# A nanobody against a DUF1667 domain protein from Thomasclavelia ramosa

Target, the DUF1667 domain-containing protein: MNDMEVIKLTCINCPLGCALEVRYIDEEYVVTGNRCIRGKKYALAEISNPTRILTTTIRVKNSPYMLSVKSNGGIAKDKIFECIQILKEIEVQAPISMNEIIVANILDSGIDIVATKSIGGDELYG

Starting nanobody (VHH), numbered sequentially along the chain: DVQLVESGGGLVQPGGSLRLSCAASESISSIVQVAWYRQGPGEQRELVAVIYSSGFIYYADSVKGRFTISRDNAKNMVYLLMSNLRPEDTAVYYCNRGSRSPWGQGTQVTVSS

The predicted pose of the binder on its target:
Amino acid sequence: MNDMEVIKLTCINCPLGCALEVRYIDEEYVVTGNRCIRGKKYALAEISNPTRILTTTIRVKNSPYMLSVKSNGGIAKDKIFECIQILKEIEVQAPISMNEIIVANILDSGIDIVATKSIGGDELYG
Amino acid sequence: DVQLVESGGGLVQPGGSLRLSCAASESISSIVQVAWYRQGPGEQRELVAVIYSSGFIYYADSVKGRFTISRDNAKNMVYLLMSNLRPEDTAVYYCNRGSRSPWGQGTQVTVSS
């Protein structure tokens, strides 16, 4: 009925970097290629909760410059669009330091949005 | 350097209502987010609601439809209106602007018959 889909991942839990394959067989996920149980656990978590790093820009009050930001961890893929909608409407005030947390725990994700550059207070409209 | 101070807690019966207040020492119009957290007895602190400067609001599933977060920029206040309170809402409630601000003393809410 359905073709088997193979999802390929690289395990991040040890220096070996095992090449993992995940298949959906008989209503359960089967992981191969792991050399330890940690690789299996990693693959199953990744399949069930895909995440991405979010990058975007935020408006800076009284400034011609936009602030570039990123998430400091993976945000659930199905929440990325909502996060972007929140961030597009936010305006921040200089000065801002690189790595400063701009939005904490966005959408209760446990993930912060942080600045990827600095903007000084002297970079504003007069 | 913005300080946030919680108030408005108390003892209330199940089904009752309370409004918590979060007073800011400076203008809240420049604050990106203000969040209410709570910590029940023996539990970890958990997020209850967030209001973002954009006006976007997030509620934890456990309080959706019962709690309302709002802000008044003129008074530098953020409010949490809690309705239809349940015993499991018993906690110390904190308002915070995220990882940059220290936690305040909090305000105790006790829901008991």

The site comprised helical target residues Gln85, Ile86 and Glu89, and loop residues 90–93 and 101–108. It offered hydrophobic side chains, including Ile90, Val103 and Leu107, alongside acidic ones such as Asp108. All structures and binding effects here came from computation, not experiment.

## CDR2 and CDR3 across the site

Under Y52F, interaction with the target was predicted to be strongly disfavoured. Binder Tyr52 had rested on target Ile86 and Val103 and hydrogen-bonded to the Leu107 backbone. Phenylalanine, lacking the hydroxyl, lost that bond and traded Val103 for Ile90, while binder Gln33 lost its packing against target Ala104. The hydroxyl probably helped position the ring.

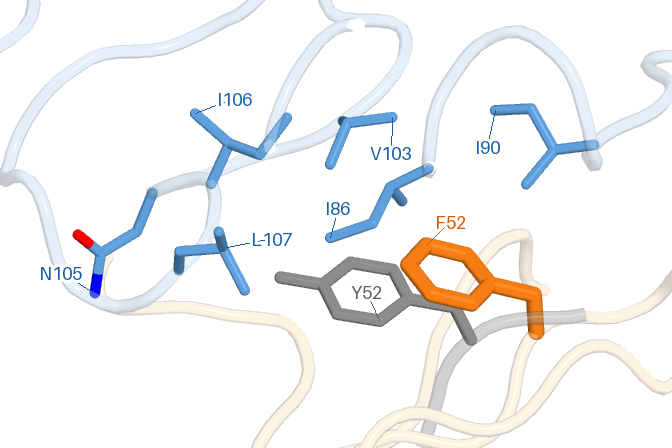
Y52F near target Ile86, Val103 and Leu107, with the old side chain gray, the new one orange and target residues blue. These views use one predicted model apiece and draw its polar contacts as dashes; a bond that most other predictions lack is treated as absent in the text.

The predicted affinity of Y58F+S99Q+R100K came out ahead of the starting design. Binder Phe58 kept the tyrosine's contacts with target Leu107 and Asp108. In CDR3, Ser99 had only grazed target Ala104 and Arg100 had no steady partner. Now Gln99 and Lys100 both lay against target Ile101, and the longer glutamine reached the Ile102 backbone with a hydrogen bond. No single mutation could be credited, and all three were carried forward.

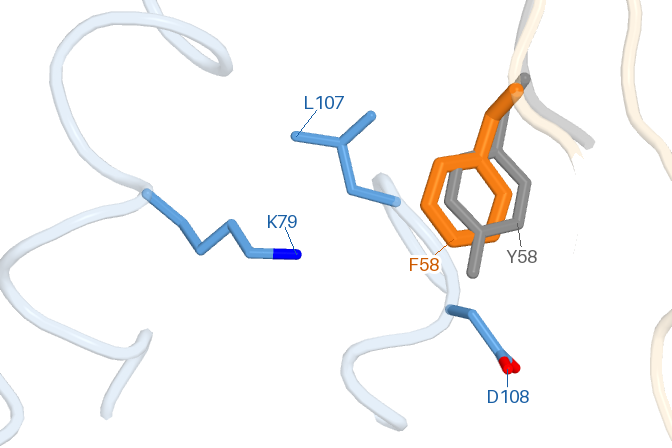
Y58F beside target Leu107 and Asp108.

F56R left the nanobody a stronger predicted binder and was kept. Binder Phe56 had touched target Glu82, Ile86 and Leu107. Arginine retained Ile86 and formed a salt bridge with Glu89. Pairing with this acidic helix apparently outweighed the lost contacts, which included binder Tyr52's bond to Leu107.

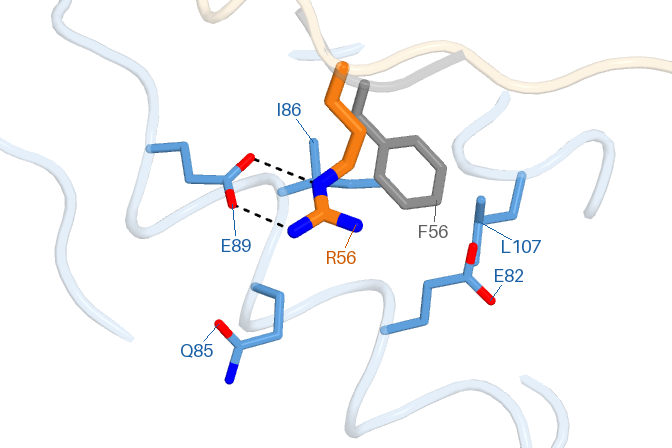
F56R among target Glu82, Ile86, Glu89 and Leu107.

## The CDR2 turn

With S54D, modelled association seemed to deteriorate sharply. Binder Ser54 had been hydrogen-bonded to target Glu89, but the mutant had no reliable placement on the target. A carboxylate so near Glu89 was probably repelled.

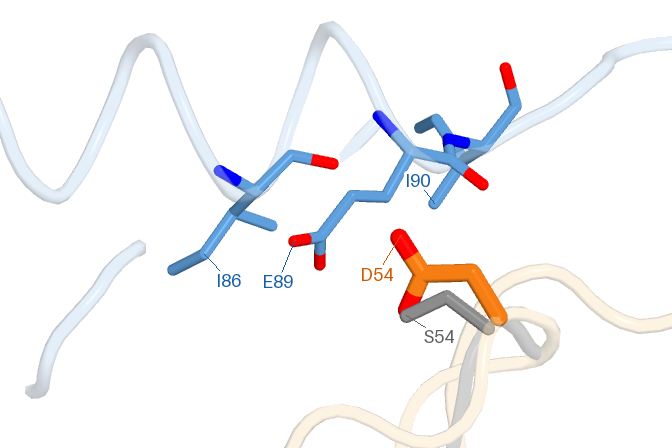
S54D overlaid on the earlier design's pose, near target Ile86, Glu89 and Ile90.

With S53K, the binder's predicted hold loosened greatly. Binder Ser53 had only brushed target Ile90, and the lysine mutant could not be placed with confidence. Despite the acidic surroundings, a long charged chain may have lacked room here.

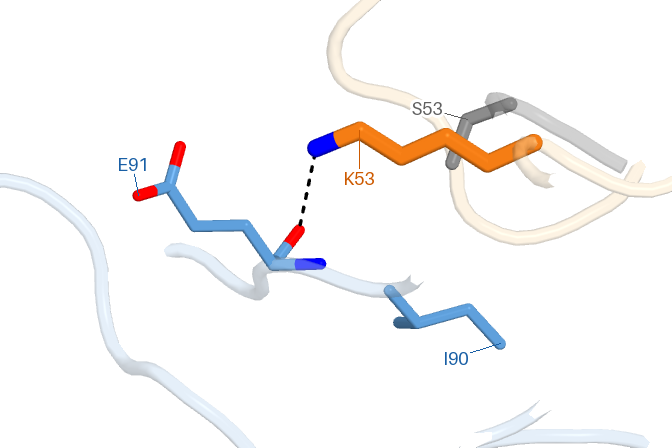
S53K near target Ile90 and Glu91.

When S54G was introduced, predicted affinity rose, making this the best design so far. Glycine gave up the serine's hydrogen bond and only skimmed target Glu89 and Ile90. However, binder Tyr52 regained its packing on target Val103 and its bond to the Leu107 backbone, and binder Arg56 reached target Gln85. A smaller, more flexible residue plausibly let its neighbours settle.

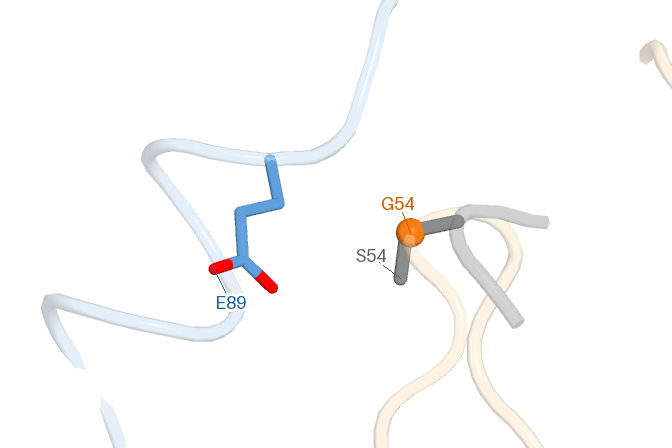
S54G beside target Glu89.

Under G54Y+Q99I+K100V, binding was predicted to be heavily disfavoured, and no dependable pose emerged. Tyrosine added bulk near target Glu89 and Ile90, where the binder had glycine. In CDR3, branched hydrophobic residues replaced those lying on target Ile101, and isoleucine could not supply the side-chain hydrogen bonding of glutamine. Any of these could have been responsible.

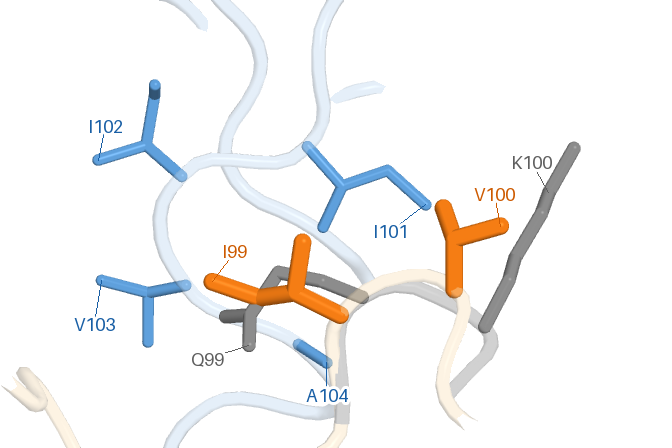
Q99I+K100V overlaid on the earlier design's pose, near target Ile101 and Ile102.

## The surface around target Ala104 and Leu107

The computed affinity of F58I came out behind the best design so far. Binder Phe58 had spanned target Leu107 and Asp108, whereas isoleucine reached only Leu107. The breadth of a flat ring seemed to matter beyond hydrophobicity alone.

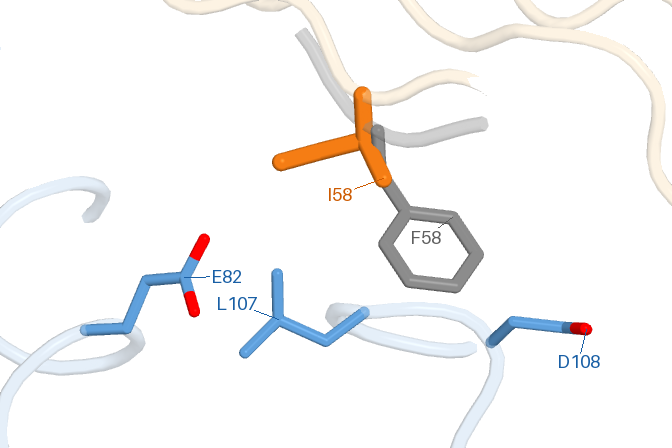
F58I beside target Leu107 and Asp108.

Y52L left the nanobody a much weaker predicted binder, without a trustworthy pose. Leucine could not reproduce the tyrosine's hydrogen bond to target Leu107 and presumably fitted less well against Ile86 and Val103.

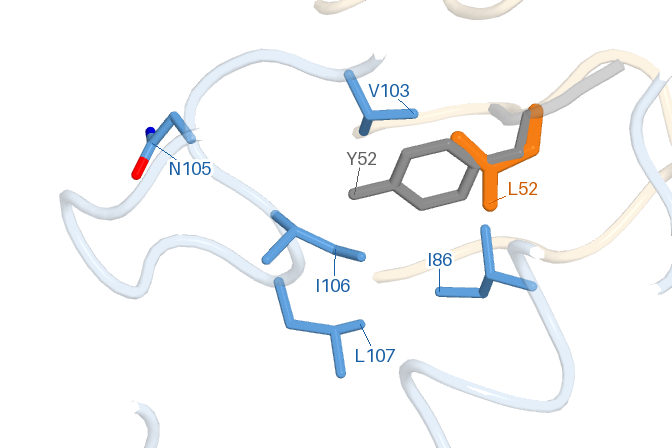
Y52L overlaid on the earlier design's pose, near target Ile86, Val103 and Leu107.

With Q33I+Y52V+F58H, modelled association seemed to deteriorate badly, leaving the binding geometry uncertain. Binder Gln33 had lain on target Val103 and Ala104 and bonded to the Ala104 backbone. The mutant removed both that amide and the Tyr52 hydroxyl, and put a smaller, more polar ring at binder position 58. Their separate effects could not be resolved.

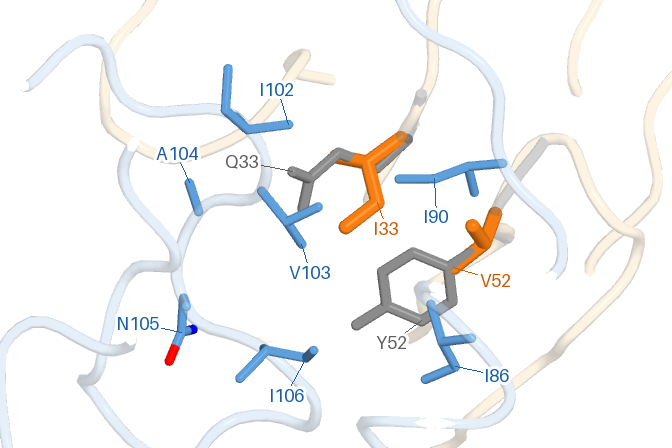
Q33I+Y52V overlaid on the earlier design's pose, near target Ile86, Val103 and Ala104.

With F58D, the computed hold loosened markedly. Aspartate lost the ring's packing on target Leu107 and Asp108 and sat near the like-charged Glu82. Binder Arg56 gained a salt bridge to Glu82 but left Gln85, and binder Tyr52 lost Val103 and its bond to Leu107. The new charge pair evidently did not compensate.

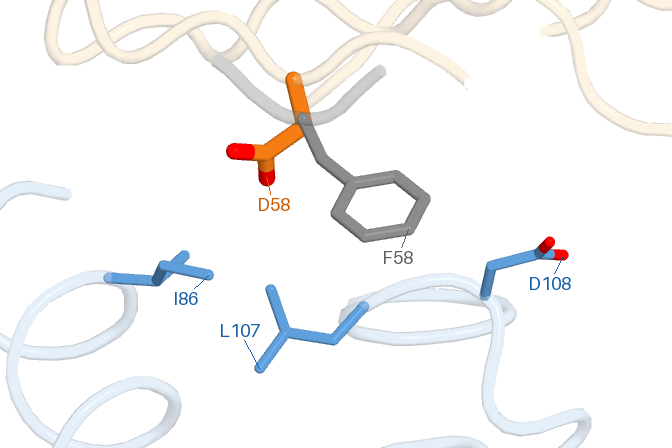
F58D near target Ile86, Leu107 and Asp108.

When Y52A was introduced, predicted affinity fell steeply and no convincing complex formed. A methyl group probably left a gap where the binder's tyrosine had met target Ile86, Val103 and Leu107.

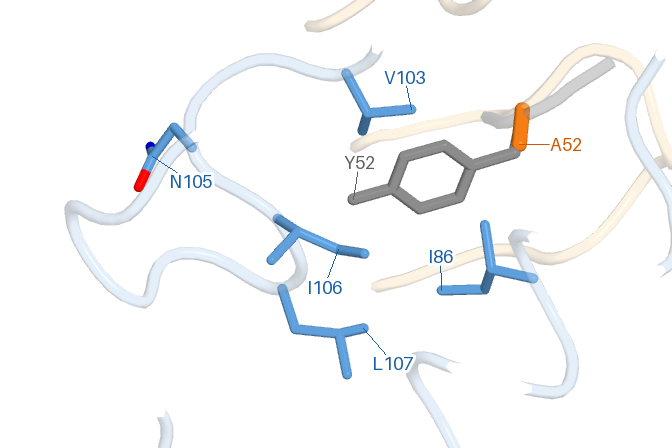
Y52A overlaid on the earlier design's pose, near target Ile86, Val103 and Leu107.

Under Q33T, interaction was expected to be strongly disfavoured, with no settled pose. Threonine was still polar, but probably too short to reach the target Ala104 backbone as the binder's glutamine had.

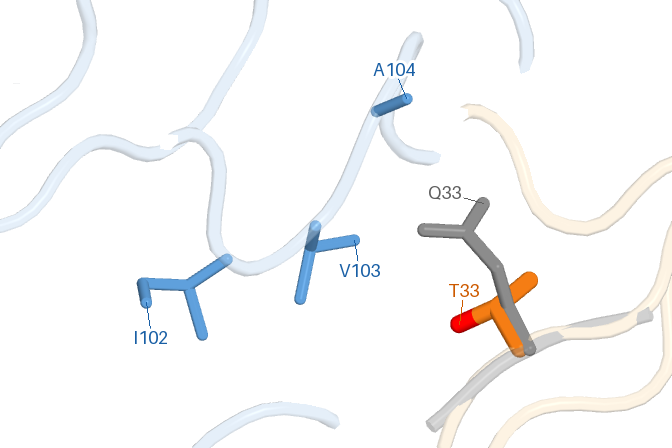
Q33T overlaid on the earlier design's pose, near target Val103 and Ala104.

The predicted affinity of F58Y came out about even with the best design so far. Both rings covered target Leu107 and Asp108, and the binder kept Phe58. This reversion suggested that the earlier gain from Y58F+S99Q+R100K owed more to CDR3.

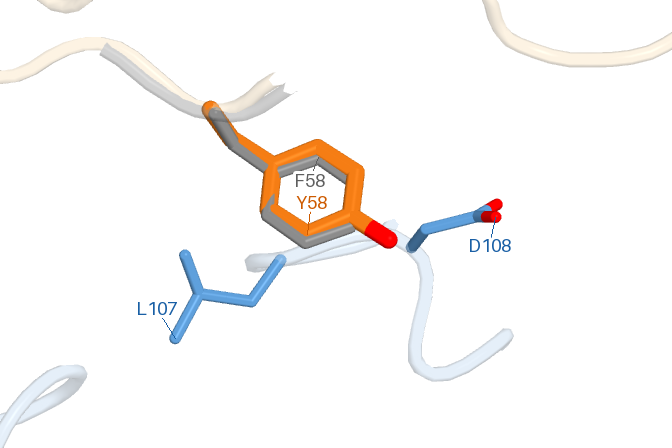
F58Y beside target Leu107 and Asp108.

## CDR1 and CDR3 against the target loops

S30T left the nanobody an about equally good predicted binder and was not adopted. Binder Ser30 had grazed target Gln93, and threonine added only a glancing contact with Lys61.

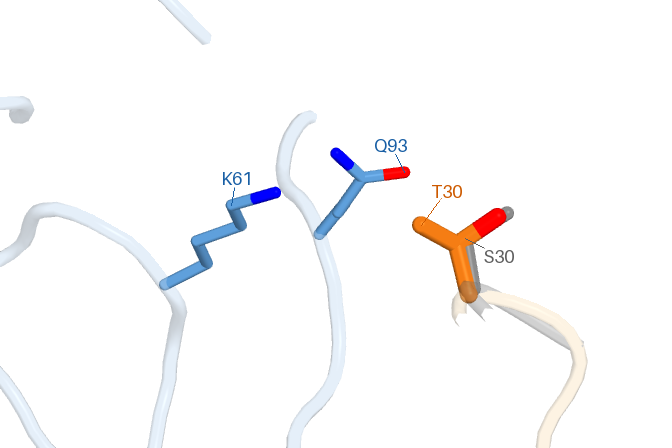
S30T near target Lys61 and Gln93.

With S30N, modelled association seemed to hold, so the binder retained Ser30. Asparagine turned the faint contact into hydrogen bonds with target Lys61 and Gln93. Such bonds at the rim may merely have replaced bonds to water.

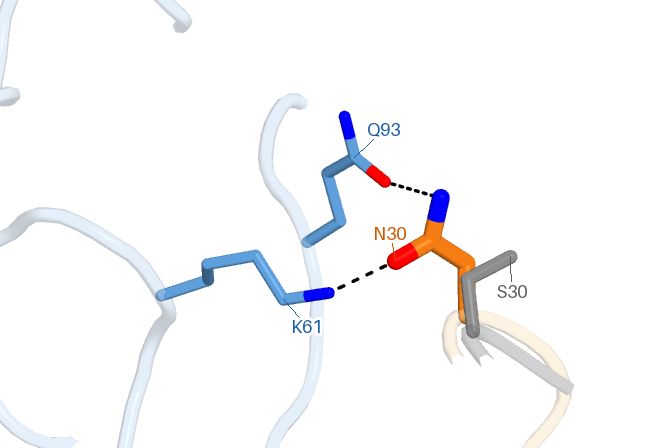
S30N near target Lys61 and Gln93.

With K100R, the predicted hold was essentially unchanged, and the binder kept Lys100. Arginine also lay on target Ile101 and added a bond to its backbone. Meanwhile binder Gln99 left target Ile101 and Ile102 to bond with Asn105, so gains and losses appeared to cancel.

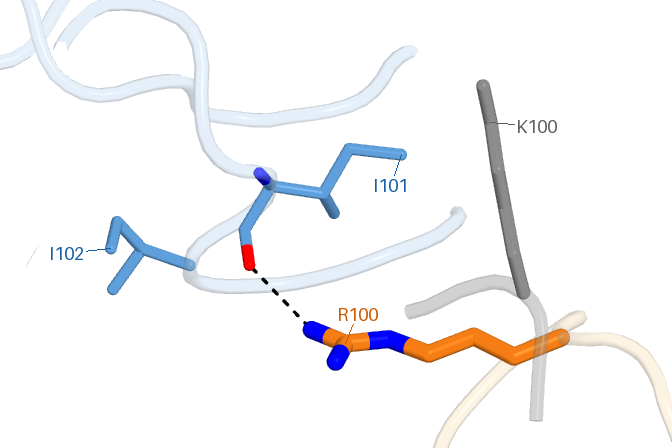
K100R beside target Ile101 and Ile102.

When Q33M+S53W+K100F was introduced, computed affinity fell sharply and the pose became unreliable. Methionine lacked the amide that had bonded to target Ala104, tryptophan brought bulk near Ile90, and phenylalanine replaced the lysine on Ile101. No one mutation could be blamed.

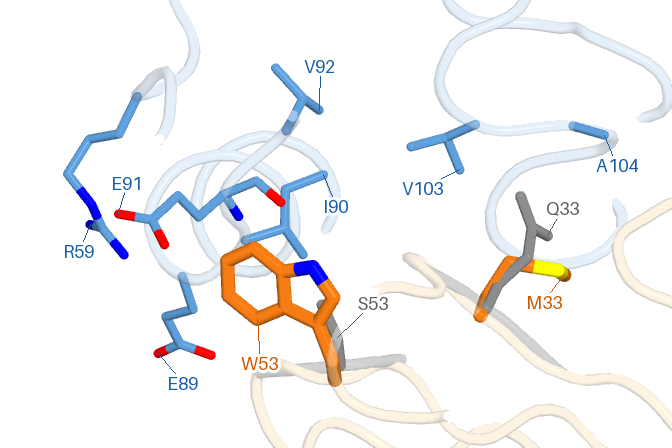
Q33M+S53W overlaid on the earlier design's pose, near target Ile90, Val103 and Ala104.

Under Q33K, interaction was predicted to be strongly disfavoured, again without a credible pose. Lysine had the length that threonine lacked, but brought a charge against target Val103 and Ala104. The binder's glutamine seemed to suit this spot by combining reach with a neutral amide.

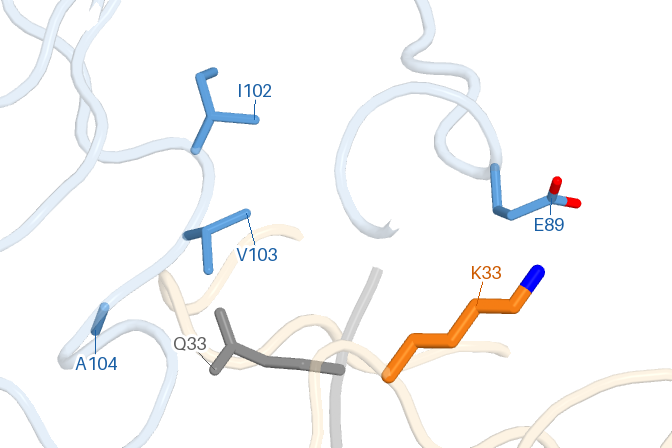
Q33K near target Glu89, Val103 and Ala104.

## What this target wants from a binder

The best design overall carried S54G+F56R+Y58F+S99Q+R100K. It was predicted to bind far better than the start, with a confidently modelled interface.

Final sequence: DVQLVESGGGLVQPGGSLRLSCAASESISSIVQVAWYRQGPGEQRELVAVIYSGGRIFYADSVKGRFTISRDNAKNMVYLLMSNLRPEDTAVYYCNRGQKSPWGQGTQVTVSS

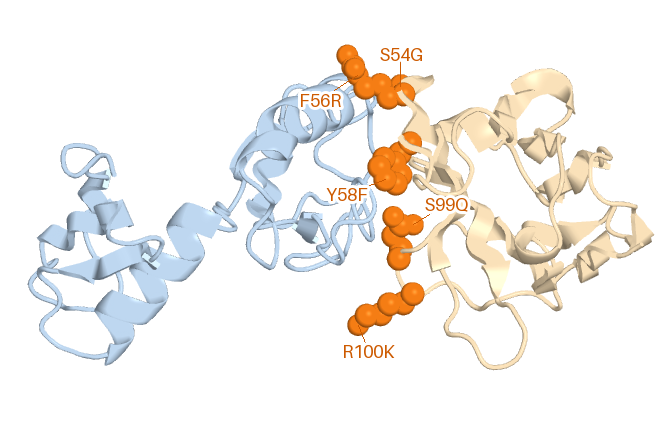
The final complex, with the target pale blue, the binder pale orange and side chains that differ from the start as orange spheres.

The predictions favoured binder Gln33 and Tyr52 as anchors, each packing on hydrophobic surface while bonding to the target backbone, at Ala104 and Leu107 respectively. Every replacement tried at either position fared far worse. They also favoured arginine at binder position 56 to pair with target Glu89, and phenylalanine or tyrosine at 58 to cover Leu107 and Asp108.

In the binder's CDR2 turn, small residues were preferred, serine at 53 and glycine at 54. In CDR3, Gln99 with either lysine or arginine at 100 suited the target loop around Ile101. Binder position 30 accepted the small polar residues tried without benefit. Supporting contacts came from binder Val32, Tyr37 and Leu47, on target Ile90, Asn105 and Asp108 respectively, though these positions were never varied.

The predictions argued against acidic residues at binder positions 54 and 58, lysine at 33 or 53, and aliphatic substitutes for the aromatic rings at 52 and 58.